Researcher: This site on an ABC transporter from Bacillota mixes exposed aromatic rings with charged side chains and backbone groups. How does a nanobody cover the greasy parts while satisfying the polar ones?

The target sequence is: MSASCIYQLAEVCYRYQAAKSALDSVDLTVQAGEKIVLLGPNGSGKSTLQKILAGLIFATAGTVSAFGVNLTAAAMRDKSFAAVFRQKIGFVFQNSDVQIFCTSVLDEIMFGPLAMGLSFPEAKKRAEELLEYTGIRPLADCPPHHLSGGEKKKVAIAAILAVNPAVLILDEPTNGLDPKSQRWVIDAISELNQRGKTIIVATHHLELLPELADRVVVFGENHRILADGRHQSILADRELLLAANLIDPRYHVHLHGQDGHVHIHKEE

The starting nanobody is: EVQLVESGGGLVQTGDSLRLSCAASGSTFADLGVAWFRQAPGKQRELVARVIFENQTEYADFAKVRFTISRDTAKQTVYLQMSSLRPEDTAVYYCAVVEKNTLYWGQGTQVTVSS

The predicted pose of the binder on its target:
């Protein structure tokens, strides 16, 4: 509900060492409480932008303001500043294995609160509430790396929520999940946004936009923002979707007519 | 298969610094998370620090001021720089990685801090 600006990016560029540009002059403003989808093909710069917003990597040109301060490598070398900033941001990676390490699910969820300085009883109470919220309470004593991909995703989300971040950044959060787990993630994102969280989801799946996005930011293969608007406008723009390499030009697709028919015509 | 070899442990005095190294062999896993654990005599193994992705680091409360985890992806090596060591830091220190749903551990390196 707040309209306050939490991110402001001006002419942001990013180049991996000795490599091609990953972002080319990106301008973006994010208001608190928004639910945004970063849409584009793999390799277009969605994940690079999310890492910049999370303070994991830093723009090679342009400026990034986060929560009213410049987000720079120098700022993040200050451990006090970095600790405060990282508590505001929860990052859910596409591969849950990169962020889950504890020997039990309960310990994984408790780790953040304990690191913040909460007492053991306080951290445990918060973890038990999150185990209930995610529906994985029976798994509390299980090693997390023996769990299904959907269960691991729930553990990762619970662990991030345990420190109560203001912004959730999710990188392809439904990829590789069965339909039930995918539904749970989509519903969790919507519920968290309704509770005031700012949500920034990266995906290349057009079918998810009506449920995930109040606002869609489209990246092209040129690493620039091609469009920024409502999902209805983005989905209706065939030329944009082709330019962003999000649809196959060899097929003529009639999306969901009265009978739900999909007409696929190859060009001759 | 991933193999992990820790080194750099030893006997030190209170207040000393020590740098642990964990060398990995096998294919590149620079995008995988890495962690340090420790196990004191008679206690359960506990997470000390981890690198989740690139430079995102998290520390147990006892480690956040005195220890620094880092990674050199070109050398496939993870480090734990420990400073201001105390007798309660005495433990076997293990590095760990996860690959393809398997948690791999090194054999550990002993750190002993005398008063």
């Amino acid at each position: 509900m707040s309209a306050s600006c939490i991110y402001q990016l001006a002419e942001v560029c990013y180049r991996y060492q000795a490599a091609k540009s990953a972002l080319d002059s990106v301008d973006l403003t994010v208001q608190a409480g928004e639910k945004i989808v970063l849409l584009g093909p793999n390799g277009s710069g969605k994940s690079t932008l999310q890492k910049i917003l999370a303070g994991l990597i830093f723009a090679t040109a342009g400026t990034v303001s986060a929560f009213g301060v410049n987000l720079t490598a120098a700022a993040m070398r200050d451990k006090s500043f970095a600790a405060v900033f990282r508590q505001k941001i929860g990052f859910v990676f596409q591969n849950s294995d990169v962020q889950i390490f504890c020997t039990s699910v309960l310990d994984e969820i408790m780790f953040g609160p304990l690191a913040m300085g909460l007492s053991f009883p306080e951290a445990k109470k918060r973890a038990e509430e999150l185990l209930e919220y995610t529906g994985i309470r029976p798994l509390a004593d299980c090693p997390p790396h023996h769990l299904s991909g959907g269960e691991k995703k729930k553990v990762a989300i619970a662990a991030i929520l345990a420190v109560n971040p203001a912004v959730l950044i999710l990188d392809e959060p439904t990829n590789g999940l069965d339909p039930k787990s995918q539904r749970w993630v989509i519903d969790a994102i919507s519920e968290l946004n309704q509770r005031g969280k700012t949500i920034i989801v990266a995906t290349h799946h057009l079918e998810l936009l009506p449920e995930l996005a109040d606002r869609v930011v489209v990246f092209g293969e040129n690493h620039r923002i091609l469009a920024d608007g409502r999902h209805q406008s983005i989905l209706a723009d065939r030329e944009l979707l082709l330019a962003a390499n999000l649809i196959d030009p060899r097929y003529h697709v009639h999306l969901h007519g009265q009978d739900g028919h999909v007409h696929i015509h190859k060009e001759e | 298969e991933v193999q992990l070899v820790e080194s750099g442990g030893g006997l030190v005095q209170t207040g000393d610094s020590l740098r642990l190294s964990c060398a990995a062999s096998g294919s590149t896993f620079a995008d995988l998370g890495v962690a340090w654990f420790r196990q004191a005599p008679g206690k359960q193994r506990e997470l000390v620090a981890r690198v989740i992705f690139e430079n995102q680091t998290e520390y147990a409360d006892f480690a956040k001021v005195r220890f620094t985890i880092s990674r050199d992806t070109a050398k496939q090596t993870v480090y734990l720089q420990m400073s201001s060591l105390r007798p309660e830091d005495t433990a076997v220190y293990y590095c760990a990685v996860v690959e393809k749903n398997t948690l791999y551990w090194g054999q550990g390196t002993q750190v002993t801090v005398s008063s």

Modeller: All structures and outcomes here are computed rather than measured, with each effect inferred from a predicted interface. Numbering runs sequentially along each chain, without an antibody scheme. Initially, the binder's CDR2 lies against target Lys51, Leu56, Phe93 and Gln99, its framework meets Phe101, Phe111 and Ala115, and CDR3 reaches Asp97, His145 and Lys152. Each mutant is compared with the template, the best design up to that point.

Researcher: Is glycine in place of the binder's Ile52, in CDR2, beneficial?

Modeller: No, it is predicted to be detrimental, and the template stays. Isoleucine rests against target Phe93 and Gln99, whereas the mutant cannot be placed reliably. Removing the side chain probably leaves a gap and makes the loop floppier.

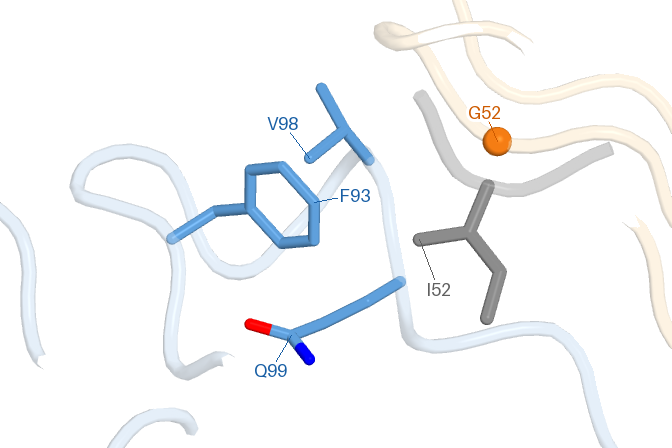
Glycine in place of Ile52, overlaid on the template's pose near target Phe93, Val98 and Gln99, with the old side chain gray, the new residue orange and target residues blue. In every panel, a dashed line is a polar contact in that particular model; only those that persist from model to model count as bonds in the text.

Researcher: Do tyrosines in place of both Phe53 and Gln56 in CDR2 strengthen the hold?

Modeller: Yes, predicted binding strengthens, and this becomes the template. Tyr53 keeps phenylalanine's contacts with target Lys51 and Phe93, while Tyr56 keeps target Leu56 and adds Arg86. Binder Asn101 also gains a backbone hydrogen bond to target Asp97, and binder Leu103 meets target His145. Extra aromatic surface may help, but the substitutions cannot be credited separately.

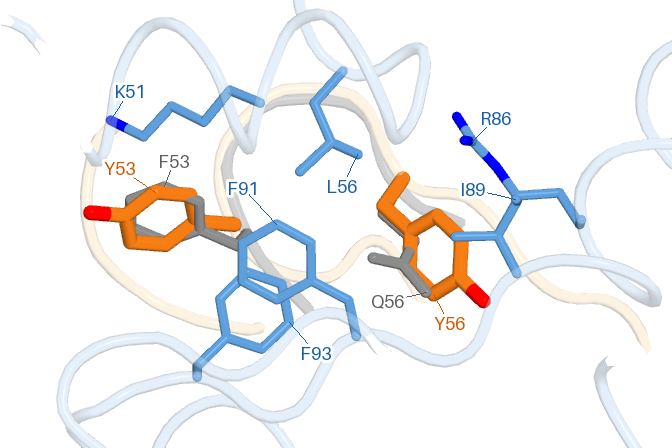
Tyrosines in place of Phe53 and Gln56, near target Lys51, Leu56, Arg86 and Phe93.

Researcher: Tighter or looser with tyrosine in place of Asp31 in CDR1, plus valine for Arg50, histidine for Tyr56 and glutamine for Tyr59 in CDR2?

Modeller: Much looser, by prediction, so the template stands. No dependable binding arrangement emerges. Arg50 forms a salt bridge with target Glu108, hydrogen-bonds to the Gln99 backbone and touches Phe111, while Tyr56 covers target Leu56 and Arg86. Asp31 and Tyr59 only graze the target, so shrinking residues 50 and 56 is the likelier cause.

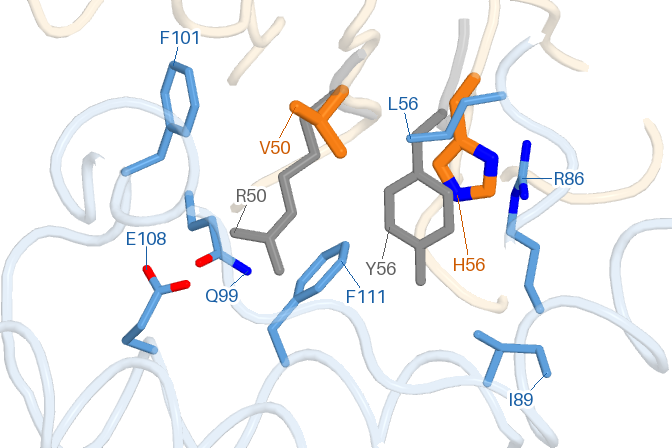
Valine in place of Arg50 and histidine in place of Tyr56, overlaid on the template's pose near target Leu56, Arg86, Gln99, Glu108 and Phe111.

Researcher: Does the mutant with asparagine in place of Val98, in CDR3, bind more tightly?

Modeller: Yes, it is predicted to, and it becomes the template. Valine touches target Asp97, Phe101 and His145. Asparagine keeps only Asp97 but hydrogen-bonds to the backbone of target Ile100. That bond apparently outweighs the lost packing, even with binder Tyr56 leaving target Arg86.

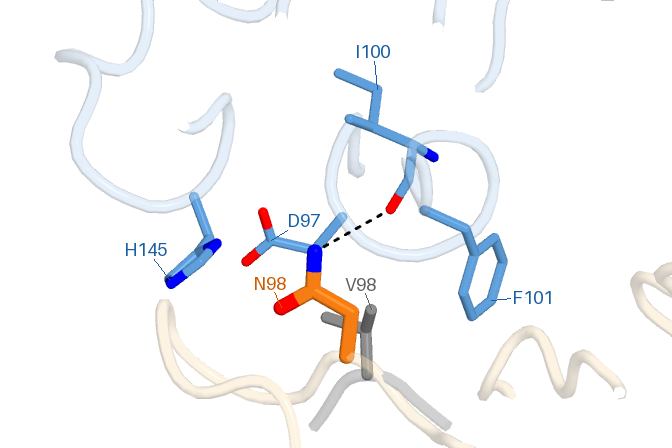
Asparagine in place of Val98, near target Asp97, Ile100, Phe101 and His145.

Researcher: Would glycine in place of Ala35 in CDR1, with glutamate in place of Leu103 in CDR3, tighten or loosen the grip?

Modeller: Neither, in the prediction, so neither is kept. Glycine gives up most of alanine's contact with target Phe101. Glutamate hydrogen-bonds to target His145, which leucine only brushes in this template, and binder Asn98 loses contact with target Asp97. Gains and losses may cancel.

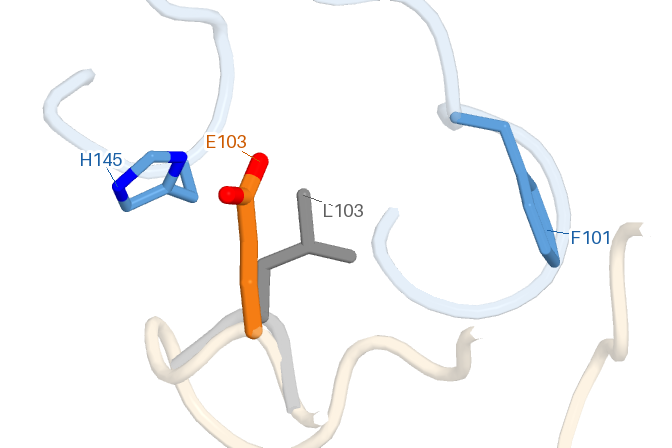
Glutamate in place of Leu103, near target Phe101 and His145.

Researcher: Are lysine in place of Arg50 and serine in place of CDR3's Asn101 beneficial?

Modeller: Yes, they are predicted to help, giving a new template. Lysine retains the links to target Gln99, Phe101 and Glu108 but loses Phe111. Serine preserves the hydrogen bonds to target Asp97 and Lys152. These contacts do not explain the gain.

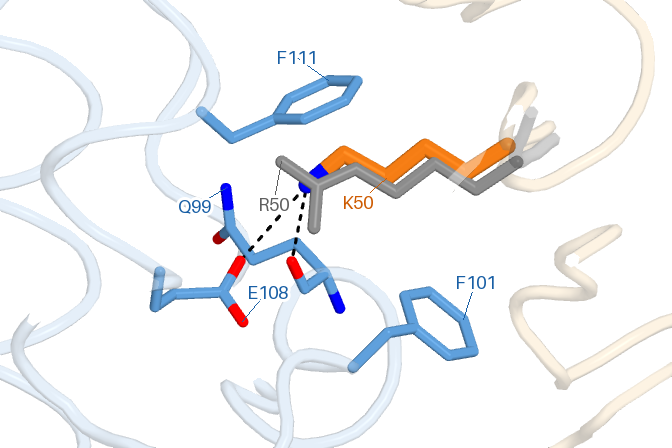
Lysine in place of Arg50, near target Gln99, Phe101, Glu108 and Phe111.

Researcher: Does binding strengthen with aspartate in place of Thr28 and leucine for Val34 in CDR1, plus phenylalanine for Lys50 and glutamine for Glu58 in CDR2?

Modeller: Yes, modelled binding strengthens, and all four enter the template. Phe50 gives up the salt bridge to target Glu108 and the hydrogen bond to Gln99, but lies against both Phe101 and Phe111. Residue 28 makes no lasting contact, and residues 34 and 58 only skim the target. Aromatic packing is a plausible reason, though it is not isolated.

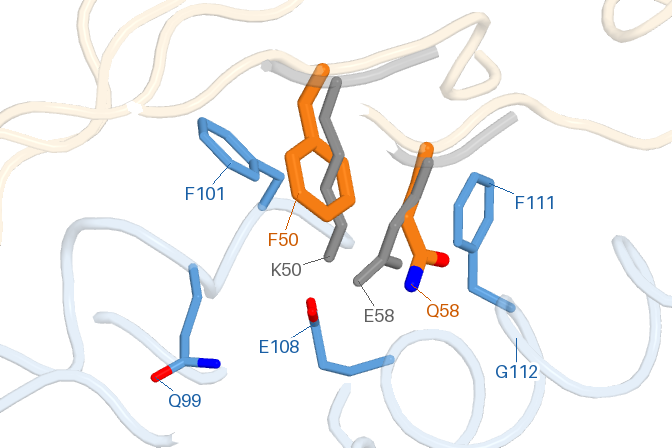
Phenylalanine in place of Lys50 and glutamine in place of Glu58, near target Phe101, Glu108, Phe111 and Gly112.

Researcher: Tighter or looser with serine in place of Ala30 in CDR1 and glutamate in place of Thr57 in CDR2?

Modeller: Neither, really, as predicted, and the template stays. Residue 30 has no stable contact either way. Glutamate turns threonine's glancing contact with target Arg86 into a salt bridge, but binder Phe50 loses target Phe111.

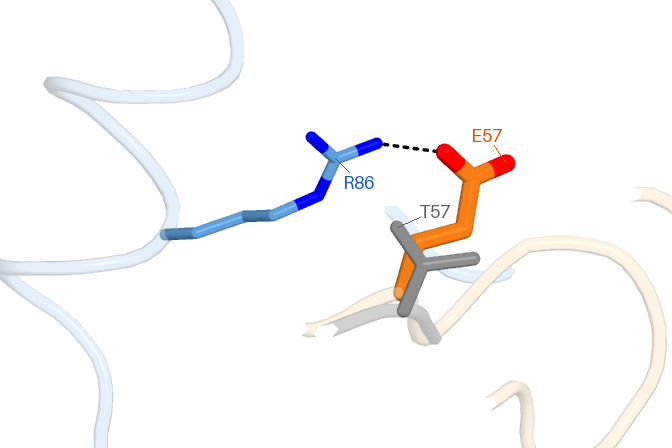
Glutamate in place of Thr57, near target Arg86.

Researcher: Does the mutant with alanine in place of CDR1's Leu32, again with glutamate for Thr57, bind more tightly?

Modeller: No, predicted binding is essentially unchanged, so the template remains. Leucine brushes target Asn95 and Val98, and alanine only Val98. The salt bridge to target Arg86 forms again.

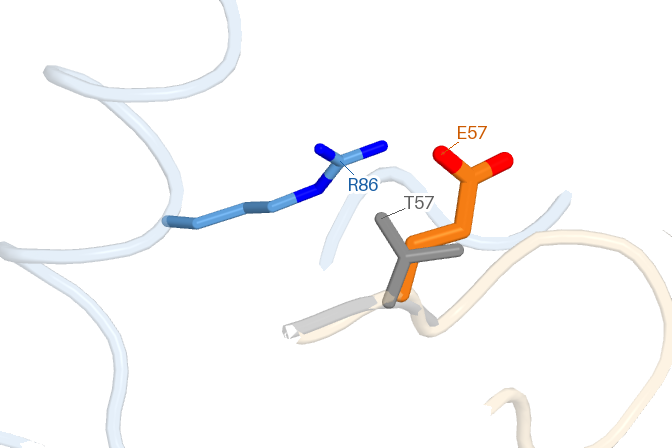
Glutamate in place of Thr57 in the Ala32 mutant, near target Arg86.

Researcher: Would leucine in place of Ile52 tighten or loosen the grip?

Modeller: It is expected to loosen it, so isoleucine stays. Both touch target Phe93 and Val98, but leucine misses Gln99. Binder Phe50 also loses target Phe111, and binder Asn55 loses its hydrogen bond to the target Leu56 backbone. The two side chains are the same size, so shape seems to matter.

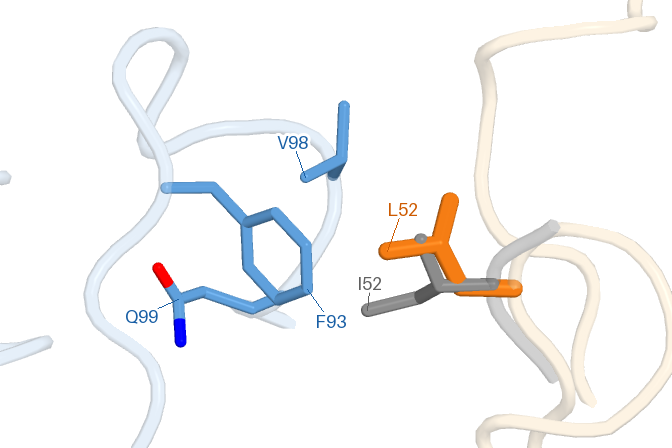
Leucine in place of Ile52, near target Phe93, Val98 and Gln99.

Researcher: Is glutamate in place of Thr57 beneficial on its own?

Modeller: No, it is predicted to be inconsequential and is not kept. The salt bridge to target Arg86 appears, while binder Phe50 leaves target Phe111. Pairing these charges may barely repay the cost of stripping away their water.

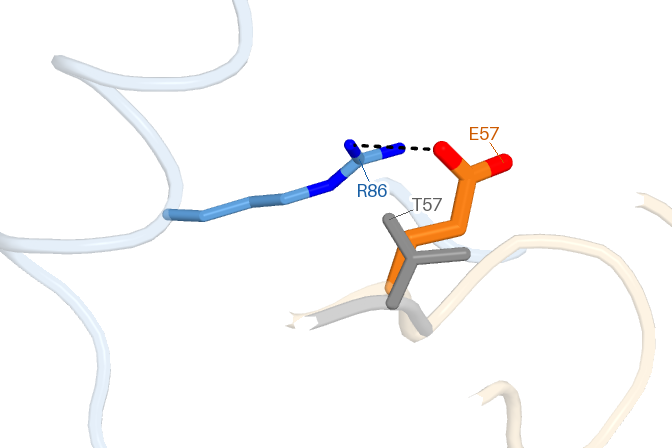
Glutamate alone in place of Thr57, near target Arg86.

Researcher: Do valine in place of Ile52 and lysine in place of Asn98 strengthen the hold?

Modeller: No, predicted binding gets far weaker, and the template stands. Valine keeps target Phe93 and Val98 but misses Gln99. Lysine retains asparagine's contacts with target Asp97 and Ile100. Binder Phe50 trades target Phe111 for Gln99, and CDR3 gains contacts with target Asp97 and Phe101. This hardly explains so large a drop, and either substitution could be responsible.

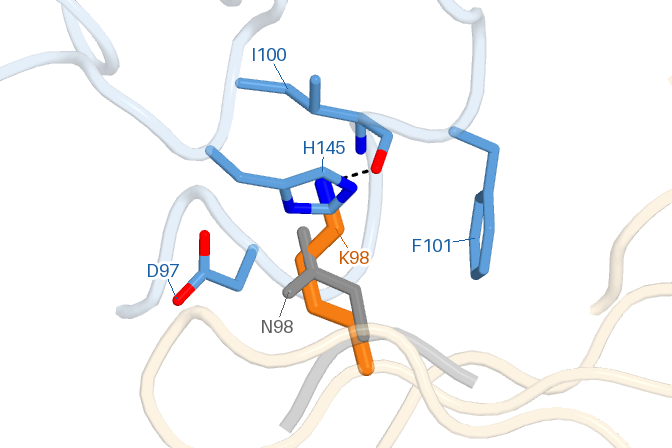
Lysine in place of Asn98, near target Asp97, Ile100, Phe101 and His145.

Researcher: Tighter or looser with glutamate in place of Thr57 and lysine in place of CDR3's Thr102?

Modeller: Neither, by prediction, so the template is unchanged. Residue 102 has no lasting contact before or after. Glu57 pairs with target Arg86, and binder Ser101 gains a hydrogen bond to target Asp97. However, binder Asn55 loses its backbone bond to Arg86, and binder Phe50 loses target Phe111.

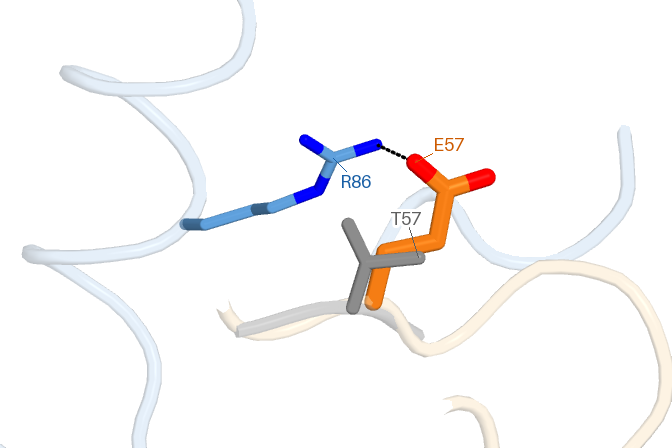
Glutamate in place of Thr57 in the Lys102 mutant, near target Arg86.

Researcher: Does the mutant with phenylalanine in place of Tyr56 and leucine in place of CDR3's Lys100 bind more tightly?

Modeller: No, predicted binding is much weaker, and both are dropped. Tyr56 now nestles against target Leu56, Phe91 and Phe93, as does phenylalanine. Residue 100 only grazes target Asp97 either way, and binder Leu103 loses target His145. The contacts leave the drop largely unexplained, although the missing hydroxyl or the lost positive charge near Asp97 could matter.

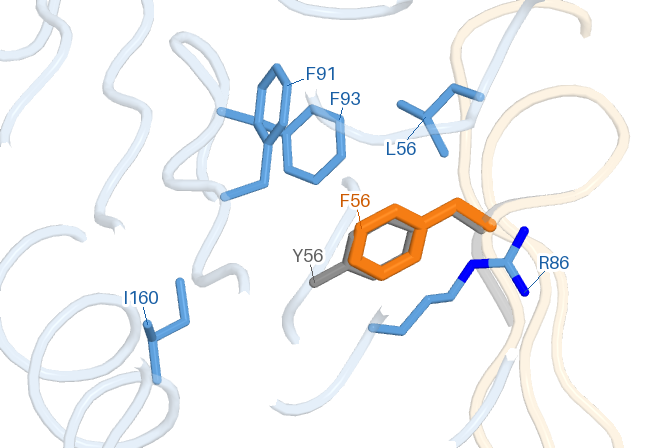
Phenylalanine in place of Tyr56, near target Leu56, Arg86, Phe91 and Phe93.

Researcher: Would glutamate in place of Phe50 and arginine in place of Tyr56 tighten or loosen the grip?

Modeller: They are predicted to loosen it greatly, so the template stays. Glu50 keeps target Phe101 but loses Phe111, and Arg56 keeps target Leu56 but loses Phe91 and Phe93. Lost aromatic packing probably hurts, and each new charge may be repelled by a like one, target Glu108 and Arg86 respectively.

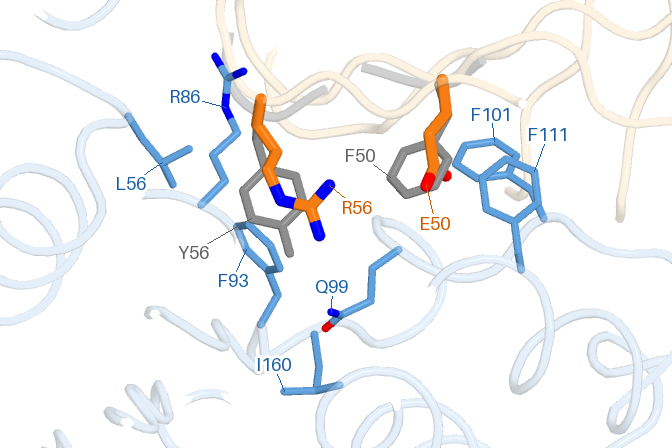
Glutamate in place of Phe50 and arginine in place of Tyr56, near target Leu56, Arg86, Phe93, Phe101 and Phe111.

Researcher: Which design comes out best overall?

Modeller: The template carrying Asp28, Leu34, Phe50, Tyr53, Tyr56, Gln58, Asn98 and Ser101. It is predicted to bind far better than the starting nanobody, with a confidently modelled interface.

Its sequence is: EVQLVESGGGLVQTGDSLRLSCAASGSDFADLGLAWFRQAPGKQRELVAFVIYENYTQYADFAKVRFTISRDTAKQTVYLQMSSLRPEDTAVYYCAVNEKSTLYWGQGTQVTVSS

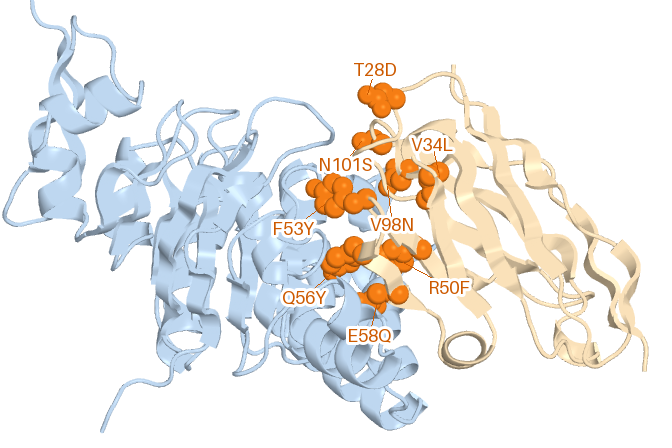
The final complex, with the target pale blue, the binder pale orange and side chains that differ from the start as orange spheres.

Researcher: So what does this target want from a binder?

Modeller: The predictions favor a largely aromatic CDR2: Phe50 against target Phe101 and Phe111, Tyr53 against Lys51, Leu56 and Phe93, and Tyr56 against Leu56, Phe91 and Phe93, with Ile52 fitted beside Phe93 and Gln99. Binder Ala35, Phe37 and Leu47 extend the nonpolar cover. In CDR3 they favor compact hydrogen bonders, with Asn98 reaching the target Ile100 backbone and Ser101 reaching Asp97 and Lys152. The clearest single-substitution evidence supports Ile52 and Asn98.

They argue against glycine or leucine at binder position 52. Less certainly, since these come in combinations, they disfavor valine or glutamate at 50, valine at 52, replacing Tyr56, lysine at 98 and leucine at 100. An added salt bridge to target Arg86 brings no predicted gain.